# Side-chain swaps in a minibinder against FliW

The target is the flagellar assembly protein FliW from Ignavibacteriota.

Target sequence: MKIQNKQFGEIEFEQNSVIKFDEGLLGFEELKQFLLITEKDGFFFWLTSIDQPEIIFPLFSIKLLNEELKPLESVEPFGIVKLDKEPQNITINLKAPVFIDQDNKIGYQKIVENEEYPVDYPLFTNN

Starting binder sequence: MKKIPAIKIKRSDDITEDEKEYLKKYSDLKFVPSKDEEKRMLRKMMLELYRFIYNGGNLLIAYFL

Predicted starting complex, target first:
């Protein structure tokens, strides 16, 4: 199986690499199948739609930001990163995290009811 | 212990002059969640972001939520 996009070129994958989102993502409920793409030693995960491979959600593990936010051993929480050419404007959405279960190859997104989890948490600040 | 089912890609090991300039321009930023090892992690994160943004990324599609 193969997908192609401008960002990564051609990506060949097996069915066991497919992550299923039965309800999609907020605003993209029609996108049900994704690949996670990462660089060797990379910190970002690129959640890439199989049906529309030009649609890519940058993910950063919330575990690295807040070690207490881990629902299950097999499930990794991620925030969707809002990119900007100026790093000081780059934010991560902690309000609607994306959860990926590595054992079952499924993912889902939920809104957290905690006021401490903003939608636009900055990743970088000036010193 | 955590085995995220991710496809690994390879980027160039060579850092271009434009990439070096970007890394230098933002070398004094602080990665908000971490206080230690920031310099090496920051450089890698900045390089990943630069390459995604400037190598043909479509930023607008990634933001609709």
């Amino acid at each position: 199986m193969k997908i192609q996009n401008k960002q990564f070129g051609e990506i060949e994958f097996e069915q066991n690499s497919v992550i299923k989102f039965d309800e999609g993502l907020l605003g993209f409920e029609e996108l049900k199948q994704f690949l996670l793409i990462t660089e060797k030693d990379g910190f970002f995960f690129w959640l890439t739609s199989i049906d529309q491979p030009e649609i890519i959600f940058p993910l950063f593990s919330i575990k690295l930001l807040n070690e207490e936010l881990k629902p299950l051993e097999s499930v990794e929480p991620f925030g969707i990163v809002k990119l900007d050419k100026e790093p000081q404007n780059i934010t991560i959405n902690l309000k609607a995290p994306v959860f990926i279960d590595q054992d079952n190859k499924i993912g889902y997104q939920k809104i957290v009811e905690n006021e401490e989890y903003p939608v636009d948490y900055p990743l970088f600040t000036n010193n | 212990m955590k085995k995220i089912p991710a496809i690994k890609i390879k980027r160039s090991d060579d850092i271009t002059e434009d990439e070096k300039e970007y890394l230098k321009k933002y070398s004094d930023l602080k990665f908000v969640p971490s206080k230690d090892e920031e310099k090496r992690m920051l450089r890698k994160m900045m390089l990943e972001l630069y390459r995604f943004i400037y190598n043909g990324g479509n930023l607008l599609i990634a933001y609709f939520l």

All structures here are computed models, and the effects on binding are computational predictions that no experiment has tested.

## Pro5→Asn, Phe31→Glu, Met41→Ile and Ile61→Glu

With these four swaps, the mutant ranks about level with the starting binder, which remains the running best. Asn5 trades proline's loop packing for a backbone hydrogen bond to the target's Gln102. Glu31 keeps the target's Phe124 but loses Phe60 and Leu123, Ile41 still meets the target's Phe43, and Glu61 leaves the target's Ile55. New contacts elsewhere may offset the losses.

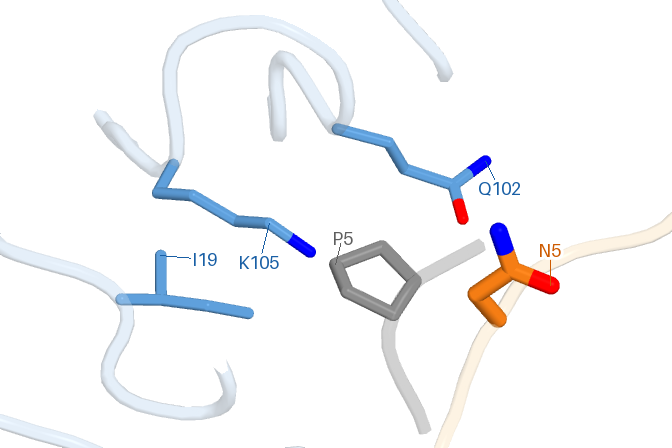
Pro5→Asn near Ile19, Gln102 and Lys105, with the old side chain gray, the new one orange and target residues blue. Throughout, dashed lines are the polar contacts of just the one model drawn; some don't hold up in repeat predictions, and the text doesn't count them.

## Phe31→Trp and Phe52→Leu

This pair is predicted to weaken binding. Trp31 preserves the phenylalanine's contacts. In the binder's second helix, Phe52 lies against the target's Gln7, Phe8, Trp46, Ile56 and Leu83, whereas Leu52 loses Phe8 and Ile56 and gains Pro58. Leucine may fill this largely hydrophobic pocket less well, though neither swap is tested alone.

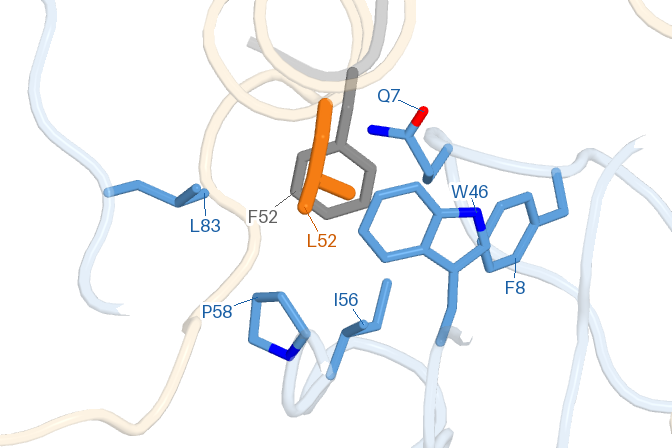
Phe52→Leu among the target's Phe8, Trp46, Ile56 and Leu83.

## Tyr26→Val and Leu49→Tyr

The mutant ranks lower than the running best, and its placement on FliW is uncertain. The original Tyr26 hydrogen-bonds to the target's Glu86 and rests on Pro87, while Leu49 sits against the target's Phe44 and Phe124. Valine lacks the hydroxyl and the reach, and a tyrosine at 49 may crowd the aromatic rings.

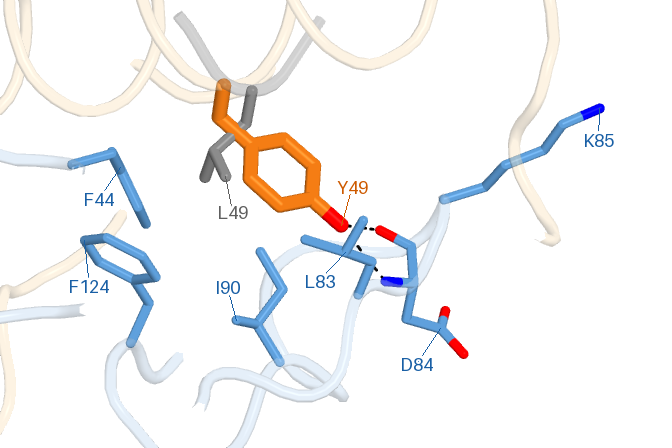
Leu49→Tyr near the target's Phe44, Ile90 and Phe124.

## Asp28→Asn and Phe64→Leu

These swaps leave the ranking essentially unchanged and are not kept. Residue 28 bonds to the target's Asn127 through its backbone, which either side chain allows. Residue 64, in the binder's tail, has no lasting contact before or after.

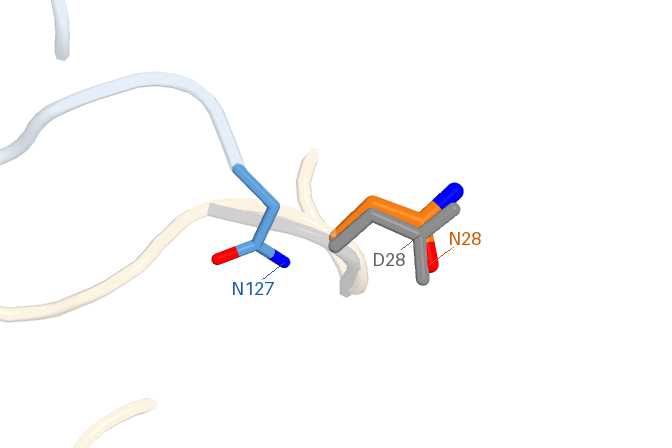
Asp28→Asn beside the target's Asn127.

## Asp28→Ala, Lys44→Gly, Arg51→Ile and Phe64→Trp

Together, these swaps are predicted to weaken binding sharply, and no reliable pose emerges. Glycine cannot reproduce Lys44's salt bridge to the target's Glu39 or its packing on Phe43, and may also loosen the second helix. The other replaced residues offer only a backbone bond (Asp28), a glancing touch (Arg51) or nothing steady (Phe64).

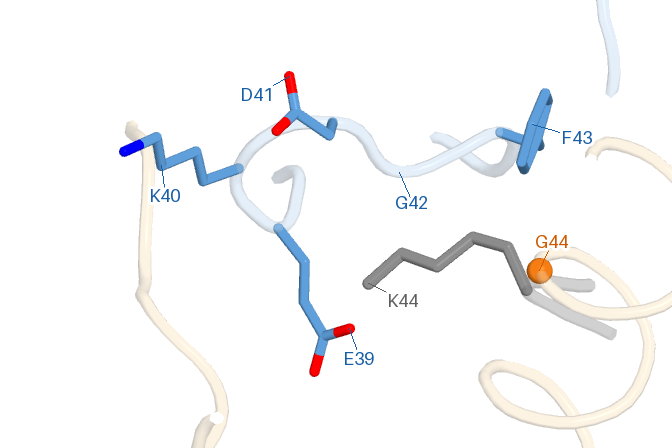
Lys44→Gly near the target's Glu39 and Phe43.

## Pro5→Leu, Tyr22→Glu, Phe31→His and Gly56→Met

This mutant ranks far lower, with no dependable binding mode. Pro5 and Phe31 give up most of their packing in the first mutant at no net cost, and Tyr22 and Gly56 only graze FliW, so the old contacts explain little. Replacing a loop glycine could strain the binder itself.

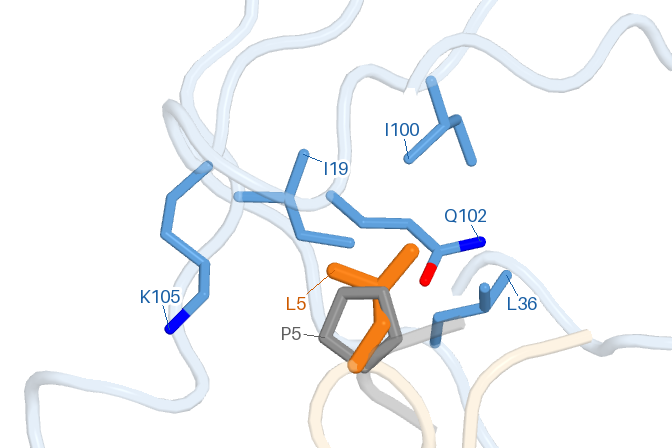
Pro5→Leu near the target's Ile19, Gln102 and Lys105.

## Pro33→Leu, Met45→Gln, Phe52→Arg and Leu65→Phe

Weaker binding is predicted for this combination, whose pose is unresolved. Met45 normally rests on the target's Phe43, Phe44, Phe60 and Phe124. A polar amide there and a charge in place of Phe52 plausibly both suit their nonpolar surroundings poorly. The binder's Pro33 and Leu65 make more limited loop contacts.

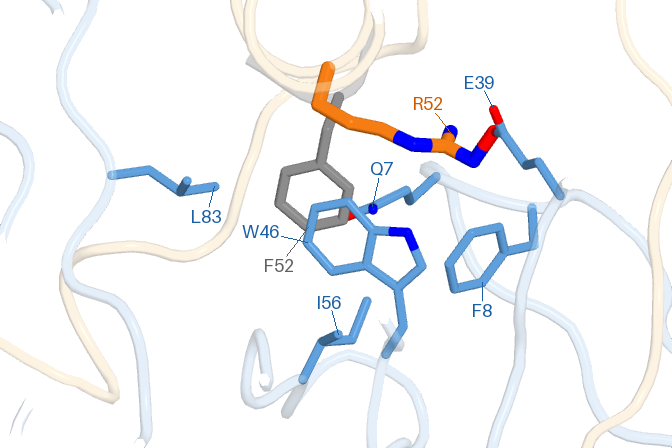
Phe52→Arg among the target's Phe8, Trp46, Ile56 and Leu83.

## Tyr26→Met, Lys30→Gln, Glu48→Leu and Ala62→Gln

The ranking falls steeply with these swaps, and the model settles on no clear pose. Glu48 lies near the target's like-charged Glu39, but also hydrogen-bonds to the backbone of the target's Phe43 and Phe44, which leucine's side chain cannot do. Met26 likewise lacks tyrosine's hydroxyl. Lys30 and Ala62 originally meet the target's tail and Pro58, respectively, and the loss cannot be apportioned.

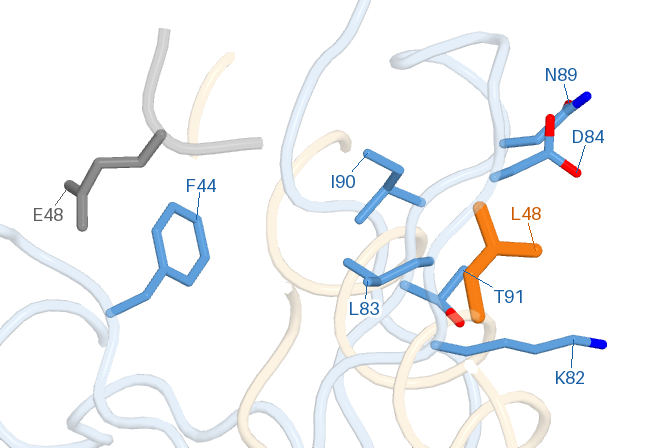
Glu48→Leu laid onto the earlier design's pose, with the target's Phe44, Leu83 and Ile90.

## Lys2→Ile, Lys8→Glu, Met46→Leu and Phe64→Tyr

The mutant ranks about the same, so the starting binder stays the running best. Residues 2 and 64 remain peripheral. Glu8 exchanges packing on the target's Thr38 for contact with Lys40, including a bond to its backbone. Leu46 keeps the target's Pro87 but loses Phe124. These small changes may cancel.

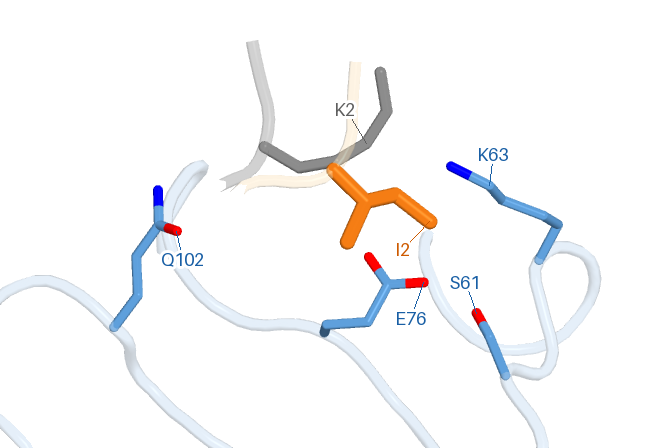
Lys2→Ile near the target's Ser61, Lys63, Glu76 and Gln102.

## Pro5→Asn and Lys30→Ile

This pair is predicted to strengthen binding, and the mutant becomes the running best. Ile30, in the first helix, retains lysine's backbone bond to the target's Thr125 and its contact with Asn127, and adds packing on Thr125. Asn5 only brushes the surface that proline occupied, while Tyr22 now bonds to the backbone of the target's Lys85 and packs on Pro87. The added packing may help, but neither swap is isolated.

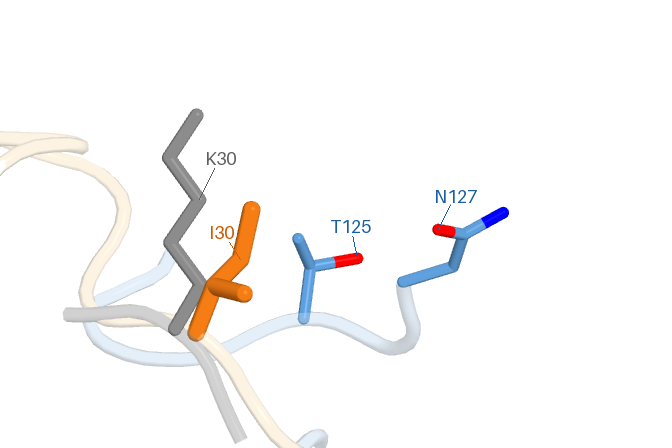
Lys30→Ile beside the target's Thr125 and Asn127.

## Lys8→Tyr and Lys44→Glu

These swaps rank far below the new running best, and the binder shifts. Tyr8 adds contact with the target's Lys40, and Glu44 still touches the target's Phe43, but the binder's Arg11 and Phe52 lose contact with the target's Gln7 and Phe8, respectively. Repulsion from the target's Glu39 is a possible cause, although Lys44 no longer forms that salt bridge in the running best.

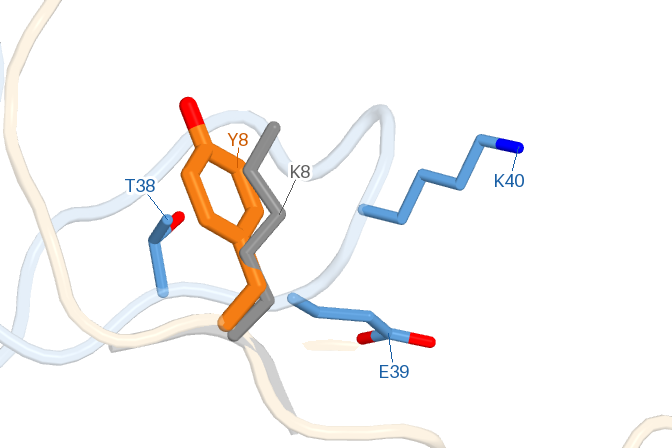
Lys8→Tyr beside the target's Thr38, Glu39 and Lys40.

## Lys8→Leu, Tyr26→Arg, Leu49→Ile and Gly56→Gln

A large loss of binding is predicted, with no trustworthy pose. Lys8 and Tyr26 previously touch the target's Thr38 and Pro87. Isoleucine, branched close to the backbone, may fit the target's Phe44 and Phe124 less well than leucine, and the loop again loses Gly56. Any of these could contribute.

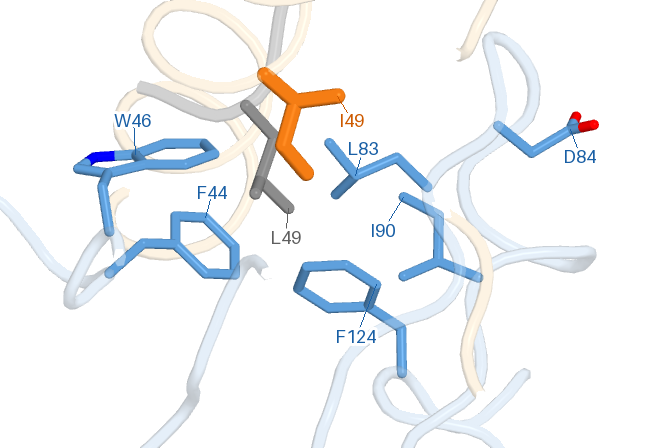
Leu49→Ile near the target's Phe44, Ile90 and Phe124.

## Lys3→Tyr, Ile9→Ala, Asp28→Leu and Ile53→His

This mutant ranks much lower and sits differently on FliW. In the binder's strand, Ala9 keeps the backbone pairing with the target's Thr38 but loses the bond to Lys40 and the packing on Ile37 and Glu39. His53 leaves the target's Leu83, while residues 3 and 28 stay marginal. Reduced hydrophobic contact is a plausible explanation.

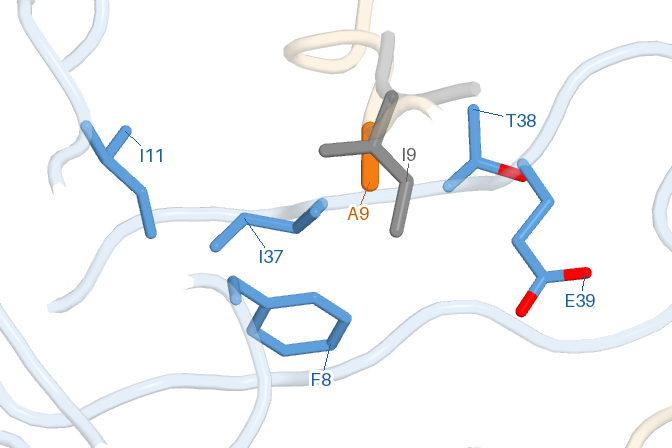
Ile9→Ala near the target's Phe8, Ile37, Thr38 and Glu39.

## Ile7→Gln and Phe52→Val

Binding is predicted to weaken greatly with this pair. Gln7 still pairs with the backbone of the target's Leu36 and Thr38, but exchanges Ile11 and Leu35 for Ile37. Val52 reaches only the target's Gln7 and Trp46, losing Phe8, Ile56 and Leu83. Strand pairing appears insufficient once both hydrophobic sites are poorly filled.

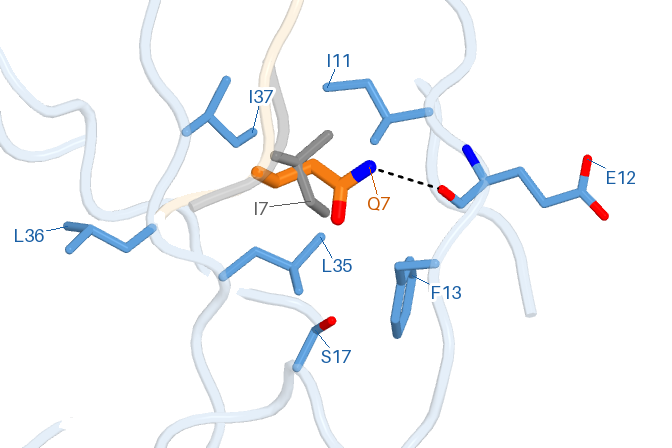
Ile7→Gln near the target's Ile11, Leu35, Leu36 and Ile37.

## Asn5→Val, Phe31→Ile, Glu48→Ile and Phe52→Val

The mutant falls far down the ranking and cannot be placed with confidence. It removes both Glu48's hydrogen-bonding carboxylate and Phe52's ring, and introduces branched residues that helices generally disfavor. Asn5 touches FliW lightly and Phe31 lies on the target's Phe60, Leu123 and Phe124, so contributions from those swaps remain possible.

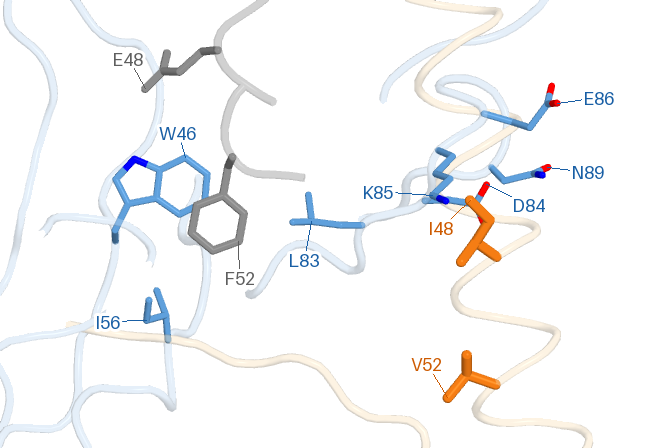
Glu48→Ile and Phe52→Val laid onto the earlier design's pose, with the target's Trp46, Ile56 and Leu83.

## Phe31→Tyr and Leu65→Tyr

The double tyrosine mutant ranks lower. Tyr65 gains packing on the target's Leu26, but Tyr31 leaves the target's Phe60, Leu123 and Phe124 for Asn127, and Ile30 loses its hold on the target's tail. This rearrangement may matter, though the contacts alone do not establish a cause.

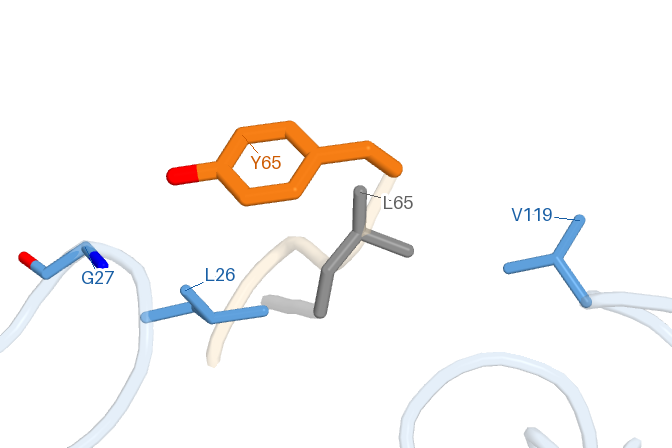
Leu65→Tyr near the target's Leu26, Gly27 and Val119, with the old binder laid onto the new pose.

## Lys2→Leu, Ile4→Arg, Phe31→Gln and Ser34→Lys

This combination ranks higher and replaces the running best. Arg4 trades isoleucine's loop contacts for a salt bridge to the target's Asp103, and Lys34, where serine had no steady partner, bonds to the backbone of the target's Thr125. Leu2 and Gln31 make no lasting contact, and Ile30 lets go of the tail, so those earlier interactions appear dispensable. Met45 gains the target's Leu123, and Leu49 the target's Ile90. The new polar bonds and helix packing may jointly explain the gain.

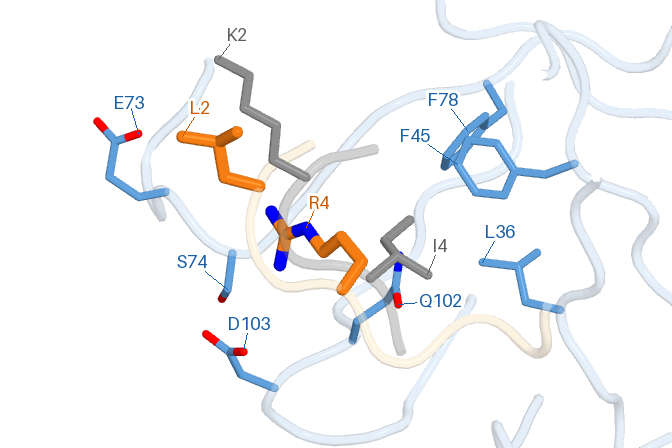
Ile4→Arg and Lys2→Leu with the target's Leu36, Phe78, Gln102 and Asp103.

## The final design

The best design carries Lys2→Leu, Ile4→Arg, Pro5→Asn, Lys30→Ile, Phe31→Gln and Ser34→Lys. It ranks far higher than the starting binder, and its interface is modeled with confidence.

Final binder sequence: MLKRNAIKIKRSDDITEDEKEYLKKYSDLIQVPKKDEEKRMLRKMMLELYRFIYNGGNLLIAYFL

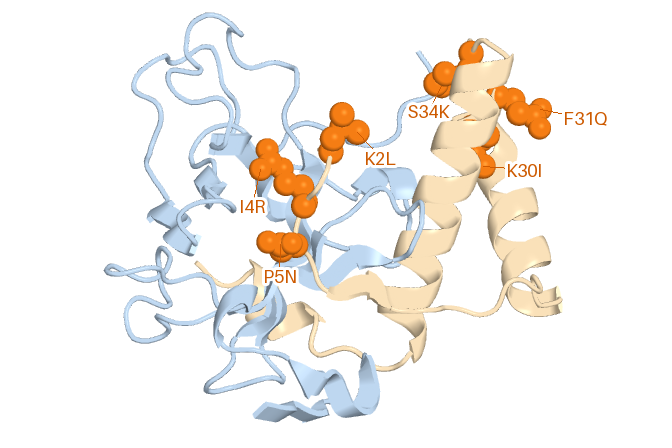
The final complex, with FliW pale blue, the binder pale orange and side chains that differ from the start as orange spheres.

## What FliW wants from a binder

The predictions favor a strand paired with the target's Leu36 and Thr38, with the binder's hydrophobic Ile7 and Ile9 packing alongside. On the second helix, they favor nonpolar Met45 and Leu49 against the target's phenylalanines, Phe52 in the pocket around the target's Trp46, Ile53 on the target's Leu83, and Glu48 bonded to the backbone of the target's Phe43 and Phe44. Tyr26 against the target's Pro87 also appears worth keeping.

The gains accompany changes at the edges, including positive side chains at binder positions 4 and 34, facing the target's Asp103 and Thr125 backbone. Position 31 needs no aromatic ring in that setting.

The predictions disfavor shrinking the hydrophobic anchors or making them polar, and every mutant replacing Lys44, Glu48, Phe52 or Gly56 ranks lower. Because all swaps come in groups, these preferences remain inferences from combinations.